Side-chain edits in a minibinder against holo-[acyl-carrier-protein] synthase

The target was a bacterial holo-[acyl-carrier-protein] synthase, the enzyme that attaches the phosphopantetheine arm to acyl carrier protein.

Target sequence: MVCGIGTDVVEILRIKKSCLRFGRRFLERVFTPNEIKYCQGKKRSYEHLAARFAAKEAVLKAFGVGWPIISLKNIEIVNDPITGSPEIQLYGRAKYVADSIQAHTIFITLSHSEHFATAFAVATKKVGY

The site combined basic helical residues (R14, K17, R21, R25, R29) with aromatic ones (F22, F26, F53) and a loop bearing G66, W67 and P68. The binder, a 63-residue helical protein, was the first lead, and each step edited the current lead. All structures and binding effects were computed and would need experiments to confirm them.

Starting binder: SAQEEYERIARAAEERMREIEASGDISAARELAEYFLDNGLIPIFFKAAELLARLDERERRAQ

Computed backbone of the complex, before any changes:
């Protein structure tokens, strides 16, 4: 059963400019060490970072809460080692909020064009709740 | 609600940055932008970054 849905669109240039100007001040505010390592190993690193930013925002919207309640680092995009598909891992306050609304599984999909990255998130409850 | 309070805080921070920029006090504007880069919410981070860029441009043209 769906208990939340969210979407976000992010301008890739905005992420690129922030990375180039502020480096670690920006990256470490938004992304986990694993996300930074994964994206910086890609040819289109800024597109991958922008998509992850959009995914984090989409998850927050699906929870129906906003800043400053949940740090974006508490919402991690992890690629399945077998399928390569992006999945969500929650930590800290993000995990607490998900438990409180009984969100068992969060589905995510990412996409980007030349200028924009987008994400959709769907939070679902366990069967039988 | 926490969401409404968050949005209100973000709007107030943006308004404050616009006011201090308009005052012409470049040093105070830079100090405020630097504060939000390190302590502000992520949407405010981007607004502070934009303000710093404008202040840098004004200083270059004044040279």

Step 1. The binder bearing Y6→R, F46→T and A49→P was predicted to bind worse than the current lead. In helix 3, F46 had packed against target R14, F26 and F53, and A49 against target F22, while Y6 in helix 1 grazed target W67 and P68. The variant had no reliable pose. Threonine offers less packing surface, and proline may have disrupted the helix.

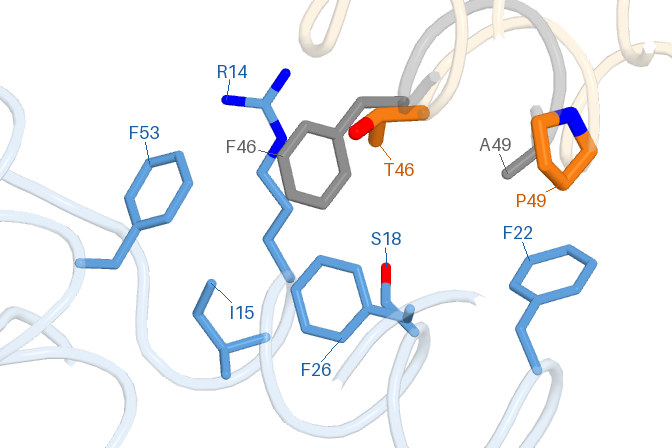
F46→T and A49→P overlaid on the earlier pose near target R14, F22, F26 and F53, with old side chains gray, new ones orange and target residues blue. These views use one predicted model apiece and draw its polar contacts as dashes; a bond that most other predictions lack is treated as absent in the text.

Step 2. The Y6→I, F45→M variant performed worse in prediction than the current lead. F45, in helix 3, had rested on target F22 and F26. Flexible methionine may have replaced that ring poorly, but the variant could not be placed with confidence, and Y6 had changed too.

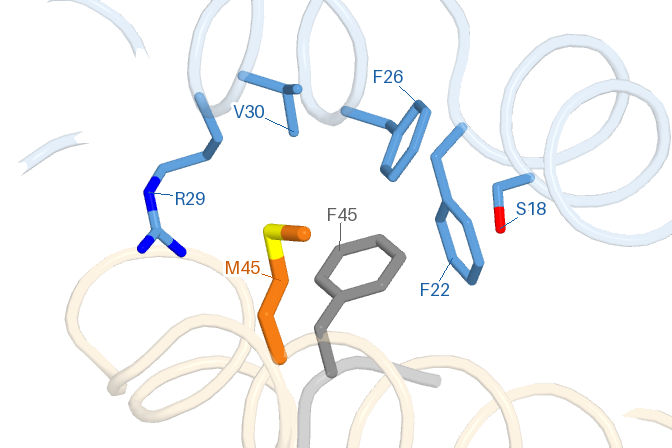
F45→M beside target S18, F22 and F26.

Step 3. With Q3→M, D38→F and F45→M, modelled binding fell below that of the current lead. Q3 in helix 1 had hydrogen-bonded to the backbone of target G66, and D38 in helix 2 had formed a salt bridge with target R25. Neither replacement could make those bonds, and the F45 ring was again missing. No dependable pose emerged.

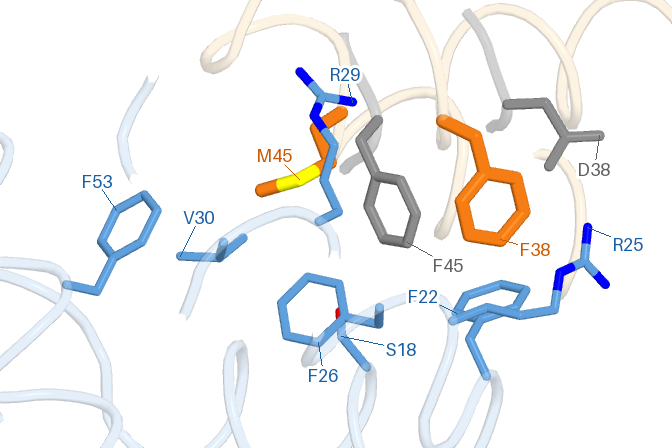
F45→M and D38→F near target F22, R25 and F26.

Step 4. Carrying Y6→K, L37→G and D38→N, the binder underperformed the current lead in predicted binding, and its placement was uncertain. L37, in helix 2, had packed on target F22 and R25, its backbone hydrogen-bonding to target R29. Glycine removed that side chain and asparagine neutralized position 38, plausibly weakening helix 2's hold.

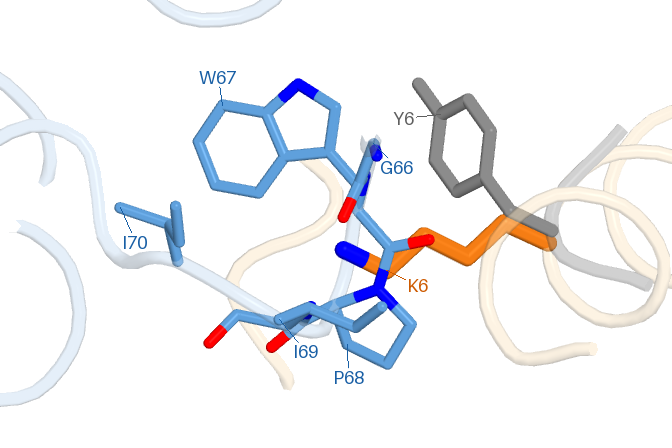
Y6→K overlaid on the earlier pose near target W67 and P68.

Step 5. The binder bearing Q3→R, E34→R and F46→L was expected to bind less well than the current lead. E34, in helix 2, had paired with target R25, so arginine there may have been repelled. Without a trustworthy pose, this could not be separated from the edits facing target G66 and F53.

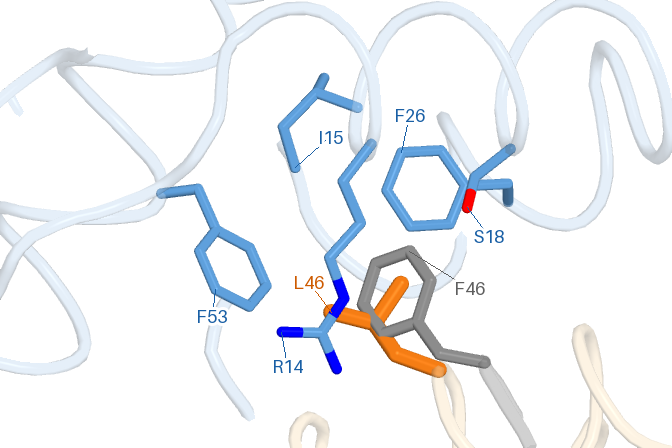
F46→L near target R14, F26 and F53.

Step 6. The F45→W, F46→L, D56→E variant fared worse computationally than the current lead and had no well-defined pose. D56, late in helix 3, had formed a salt bridge with target R21, and glutamate kept its charge. Resizing both phenylalanines may have spoiled the fit around target F26.

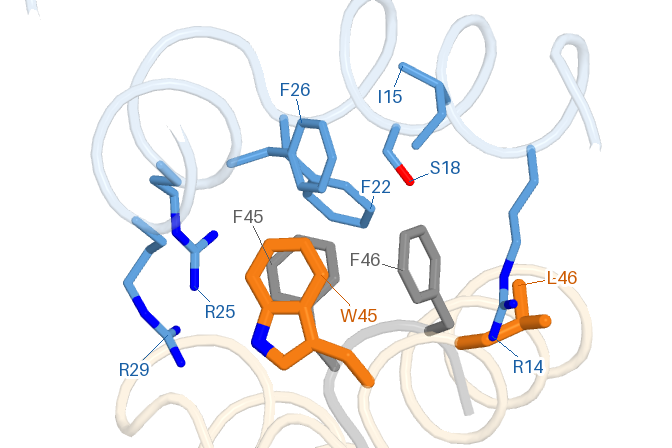
F46→L and F45→W overlaid on the earlier pose near target R14, F22 and F26.

Step 7. For E34→R with L37→V, predicted binding trailed the current lead's, with no secure placement. Both binder positions had contacted target R25. Charge reversal was again a suspect, as was valine, which is shorter than leucine and less suited to helices.

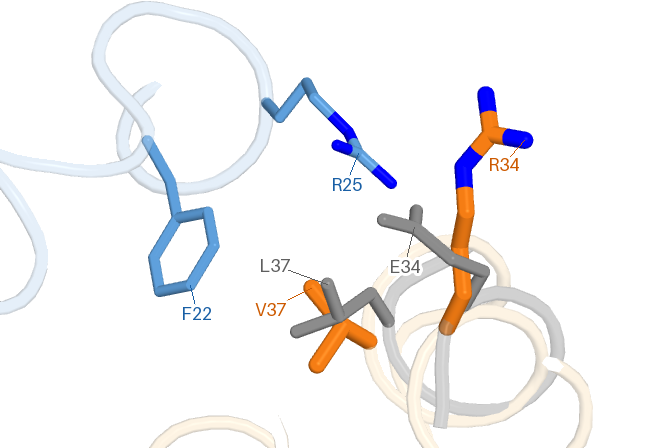
L37→V and E34→R overlaid on the earlier pose beside target F22 and R25.

Step 8. Carrying F36→I and A53→I, the binder was modelled as weaker than the current lead and lacked a convincing pose. Binder F36 (helix 2) had only brushed target R29, and binder A53 (helix 3) target R21. Such marginal contacts did not explain the result.

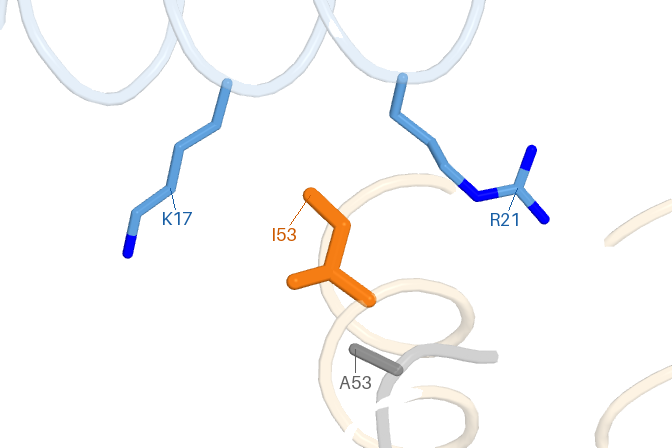
A53→I near target K17 and R21.

Step 9. The binder bearing A2→Y, Q3→Y and F46→S was predicted to hold the target less well than the current lead. A2 had scarcely reached target I69, and Q3 had bonded to target G66. The new pose was unresolved, but small, polar serine probably suited target F26 and F53 poorly.

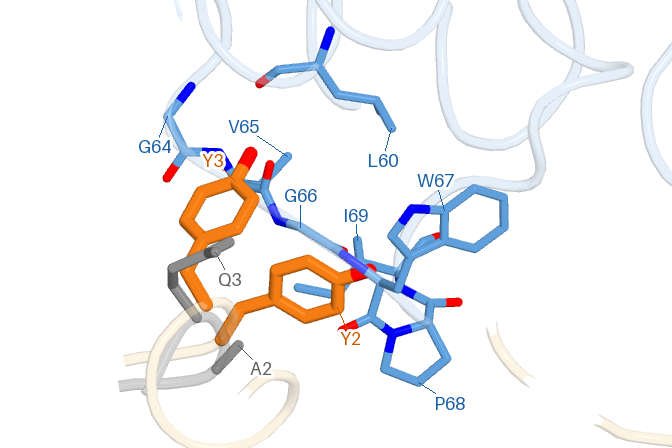
A2→Y and Q3→Y overlaid on the earlier pose near target G66, W67, P68 and I69.

Step 10. The A2→L, L37→T, F46→E variant performed below the current lead in the calculations, without a credible pose. Besides enlarging position 2, it put polar groups where L37 had met target F22 and F46 had met target F26 and F53. Burying those groups was likely unfavorable.

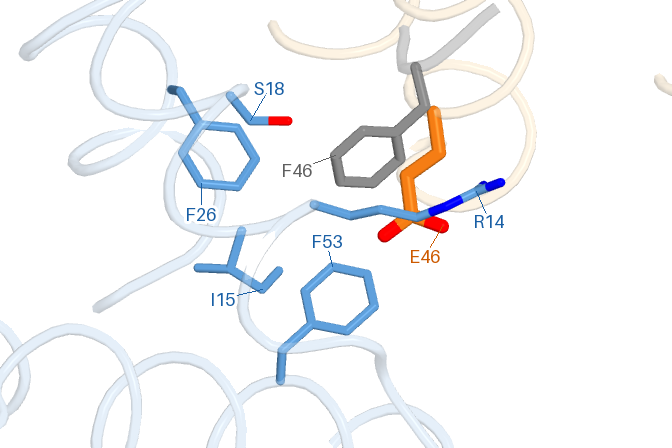
F46→E near target R14, F26 and F53.

Step 11. With E50→D, A53→S and D56→E, all in helix 3, predicted binding far outperformed the current lead's, and all were carried forward. E50 had lacked a steady partner, whereas the shorter D50 formed a salt bridge with target R14. S53 hydrogen-bonded to target R21, and E56 kept the salt bridge to it. The pose shifted: binder E34 gained packing on target F22, L37 reached target F26 and the D38 backbone bonded to target R29, while A49 left target F22. A closer polar match to the arginines probably helped, though no edit was isolated.

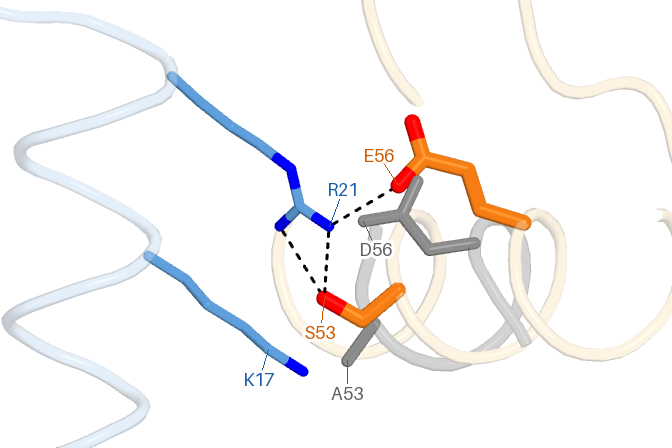
A53→S and D56→E near target K17 and R21, with the old binder overlaid on the new pose.

Step 12. Carrying E34→M and F46→L, the binder roughly matched the current lead in modelled binding, and neither edit was kept. M34 gave up the salt bridge but packed on target F22 and R25. L46 retained target R14 and F53 while losing target I15 and F26. Uncharged, hydrophobic side chains apparently sufficed at both positions.

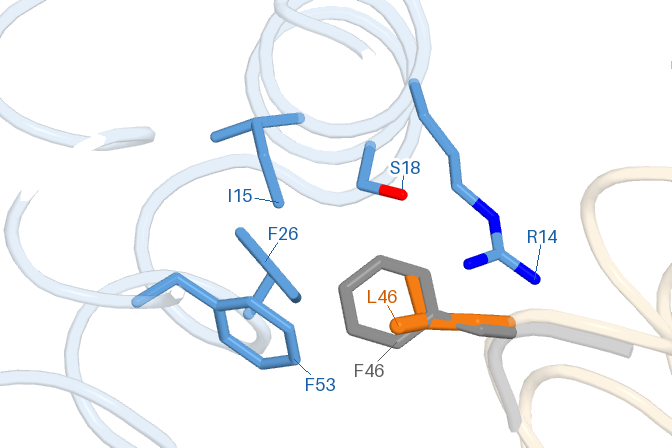
F46→L beside target R14, I15, F26 and F53.

Step 13. The binder bearing L37→Y and E56→R was predicted to bind far worse than the current lead and had no reliable pose. L37 had nestled among target F22, R25, F26 and R29, where tyrosine may have been too large. Arginine replaced the acidic partner of target R21 with a like charge.

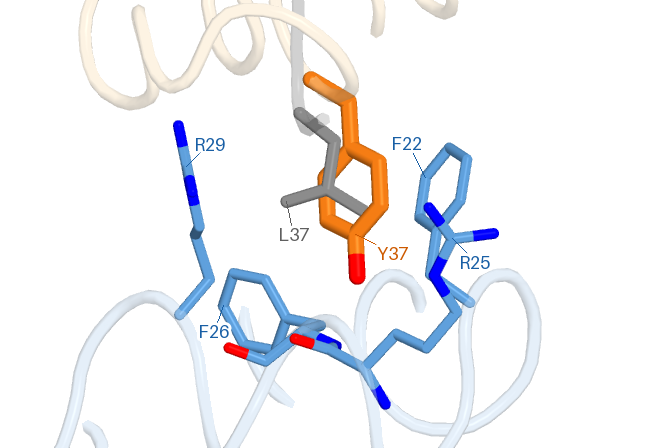
L37→Y among target F22, R25, F26 and R29.

Step 14. The R30→E, E34→M, F46→L variant performed better in prediction than the current lead and replaced it. M34 and L46 packed as in step 12, so the gain pointed to R30→E, the only difference between those variants. In helix 2, R30 had skimmed target R21 and F22; E30 instead formed a salt bridge with R21. That apparently outweighed losing the hydrogen bond from binder S53 to the same arginine.

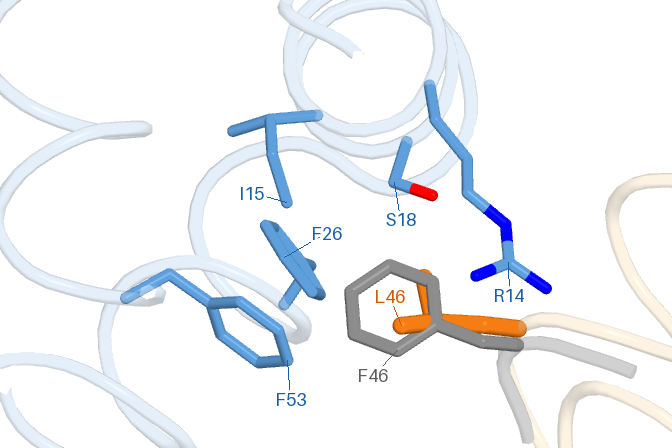
F46→L with target R14, I15, F26 and F53.

Step 15. With Y6→F, L46→F and L52→Y, computed binding fell far short of the current lead's. F6 packed on target W67 and P68 as Y6 had, and F46 regained target I15 and F26. Y52, in helix 3, added target F22 to leucine's contact with target R21. However, binder E30 lost its salt bridge to R21, perhaps disturbed by the nearby tyrosine, and the extra packing did not appear to compensate.

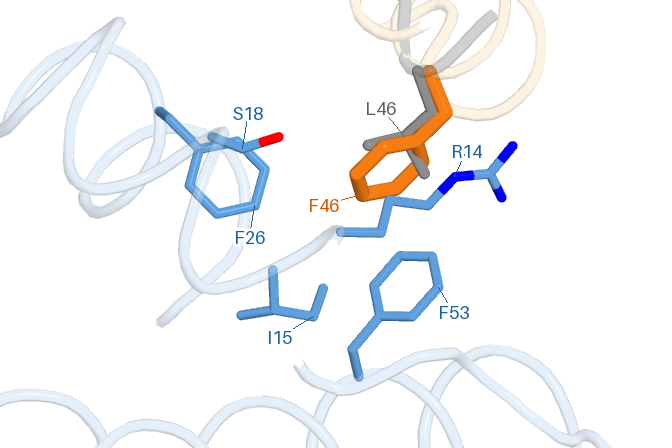
L46→F beside target R14, I15, F26 and F53.

Step 16. Carrying Q3→R and K47→P, the binder outperformed the current lead in predicted binding, and both edits were retained. Q3 had by then only grazed target G66 and W67, whereas R3 packed on W67, a favorable pairing of arginine with an aromatic ring. P47, in helix 3, remained as marginal to target R14 as lysine had been, but removed a positive charge near it. Binder A2 also gained target W67, and P43 target P68. Either edit could have been responsible.

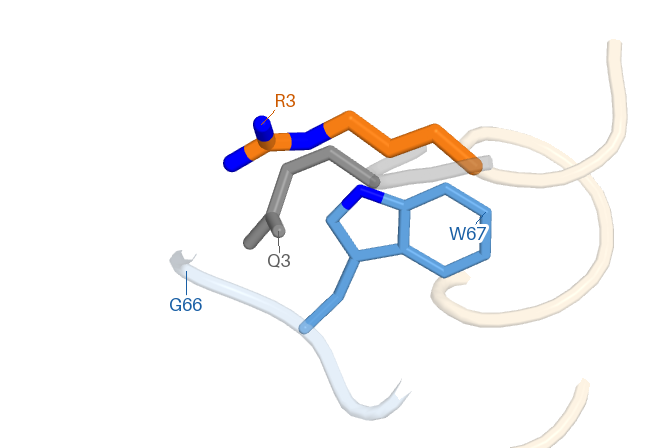
Q3→R near target G66 and W67.

Step 17. The binder bearing A2→L, Y6→A and E56→K was expected to bind far worse than the current lead. L2 contacted target P68 in place of W67, and A6 still touched both. Binder L41, P43 and I44 gained target W67, but R3 lost it and P43 left P68. K56 placed a positive charge beside target R21, replacing a salt bridge, and binder E30 lost its bridge too. Repulsion at R21 was a plausible cause, alongside the rearranged loop contacts.

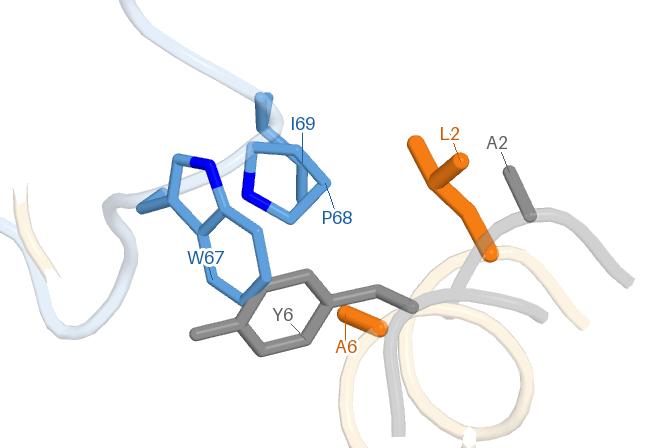
Y6→A and A2→L near target W67, P68 and I69.

The best design came from step 16 and carried Q3→R, R30→E, E34→M, F46→L, K47→P, E50→D, A53→S and D56→E. Its interface was modelled with confidence, and its predicted binding far exceeded the starting binder's.

Final binder: SAREEYERIARAAEERMREIEASGDISAAEELAMYFLDNGLIPIFLPAADLLSRLEERERRAQ

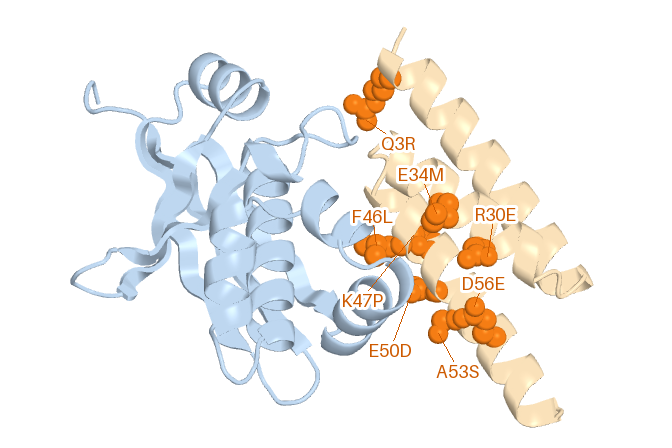
The final complex, with the target pale blue, the binder pale orange and side chains differing from the start as orange spheres.

Overall, the predictions favored a hydrophobic center bordered by acids. Binder L37 and F45 covered target F22 and F26, M34 adjoined F22, and I42 and L46 met target F53. Position 46 accepted leucine or phenylalanine, and position 34 methionine or glutamate. Around them, binder E30 and E56 paired with target R21, D50 with R14 and D38 with R25, while S53 hydrogen-bonded to target K17. Binder A2, R3, Y6 and P43 covered the target's W67–P68 loop. The predictions disfavored positive charge at binder positions 34 and 56, polar residues at 46, replacing L37 or F45, and extra packing gained at the expense of the R21 salt bridges, although each of these cautions rested on edits made in combination.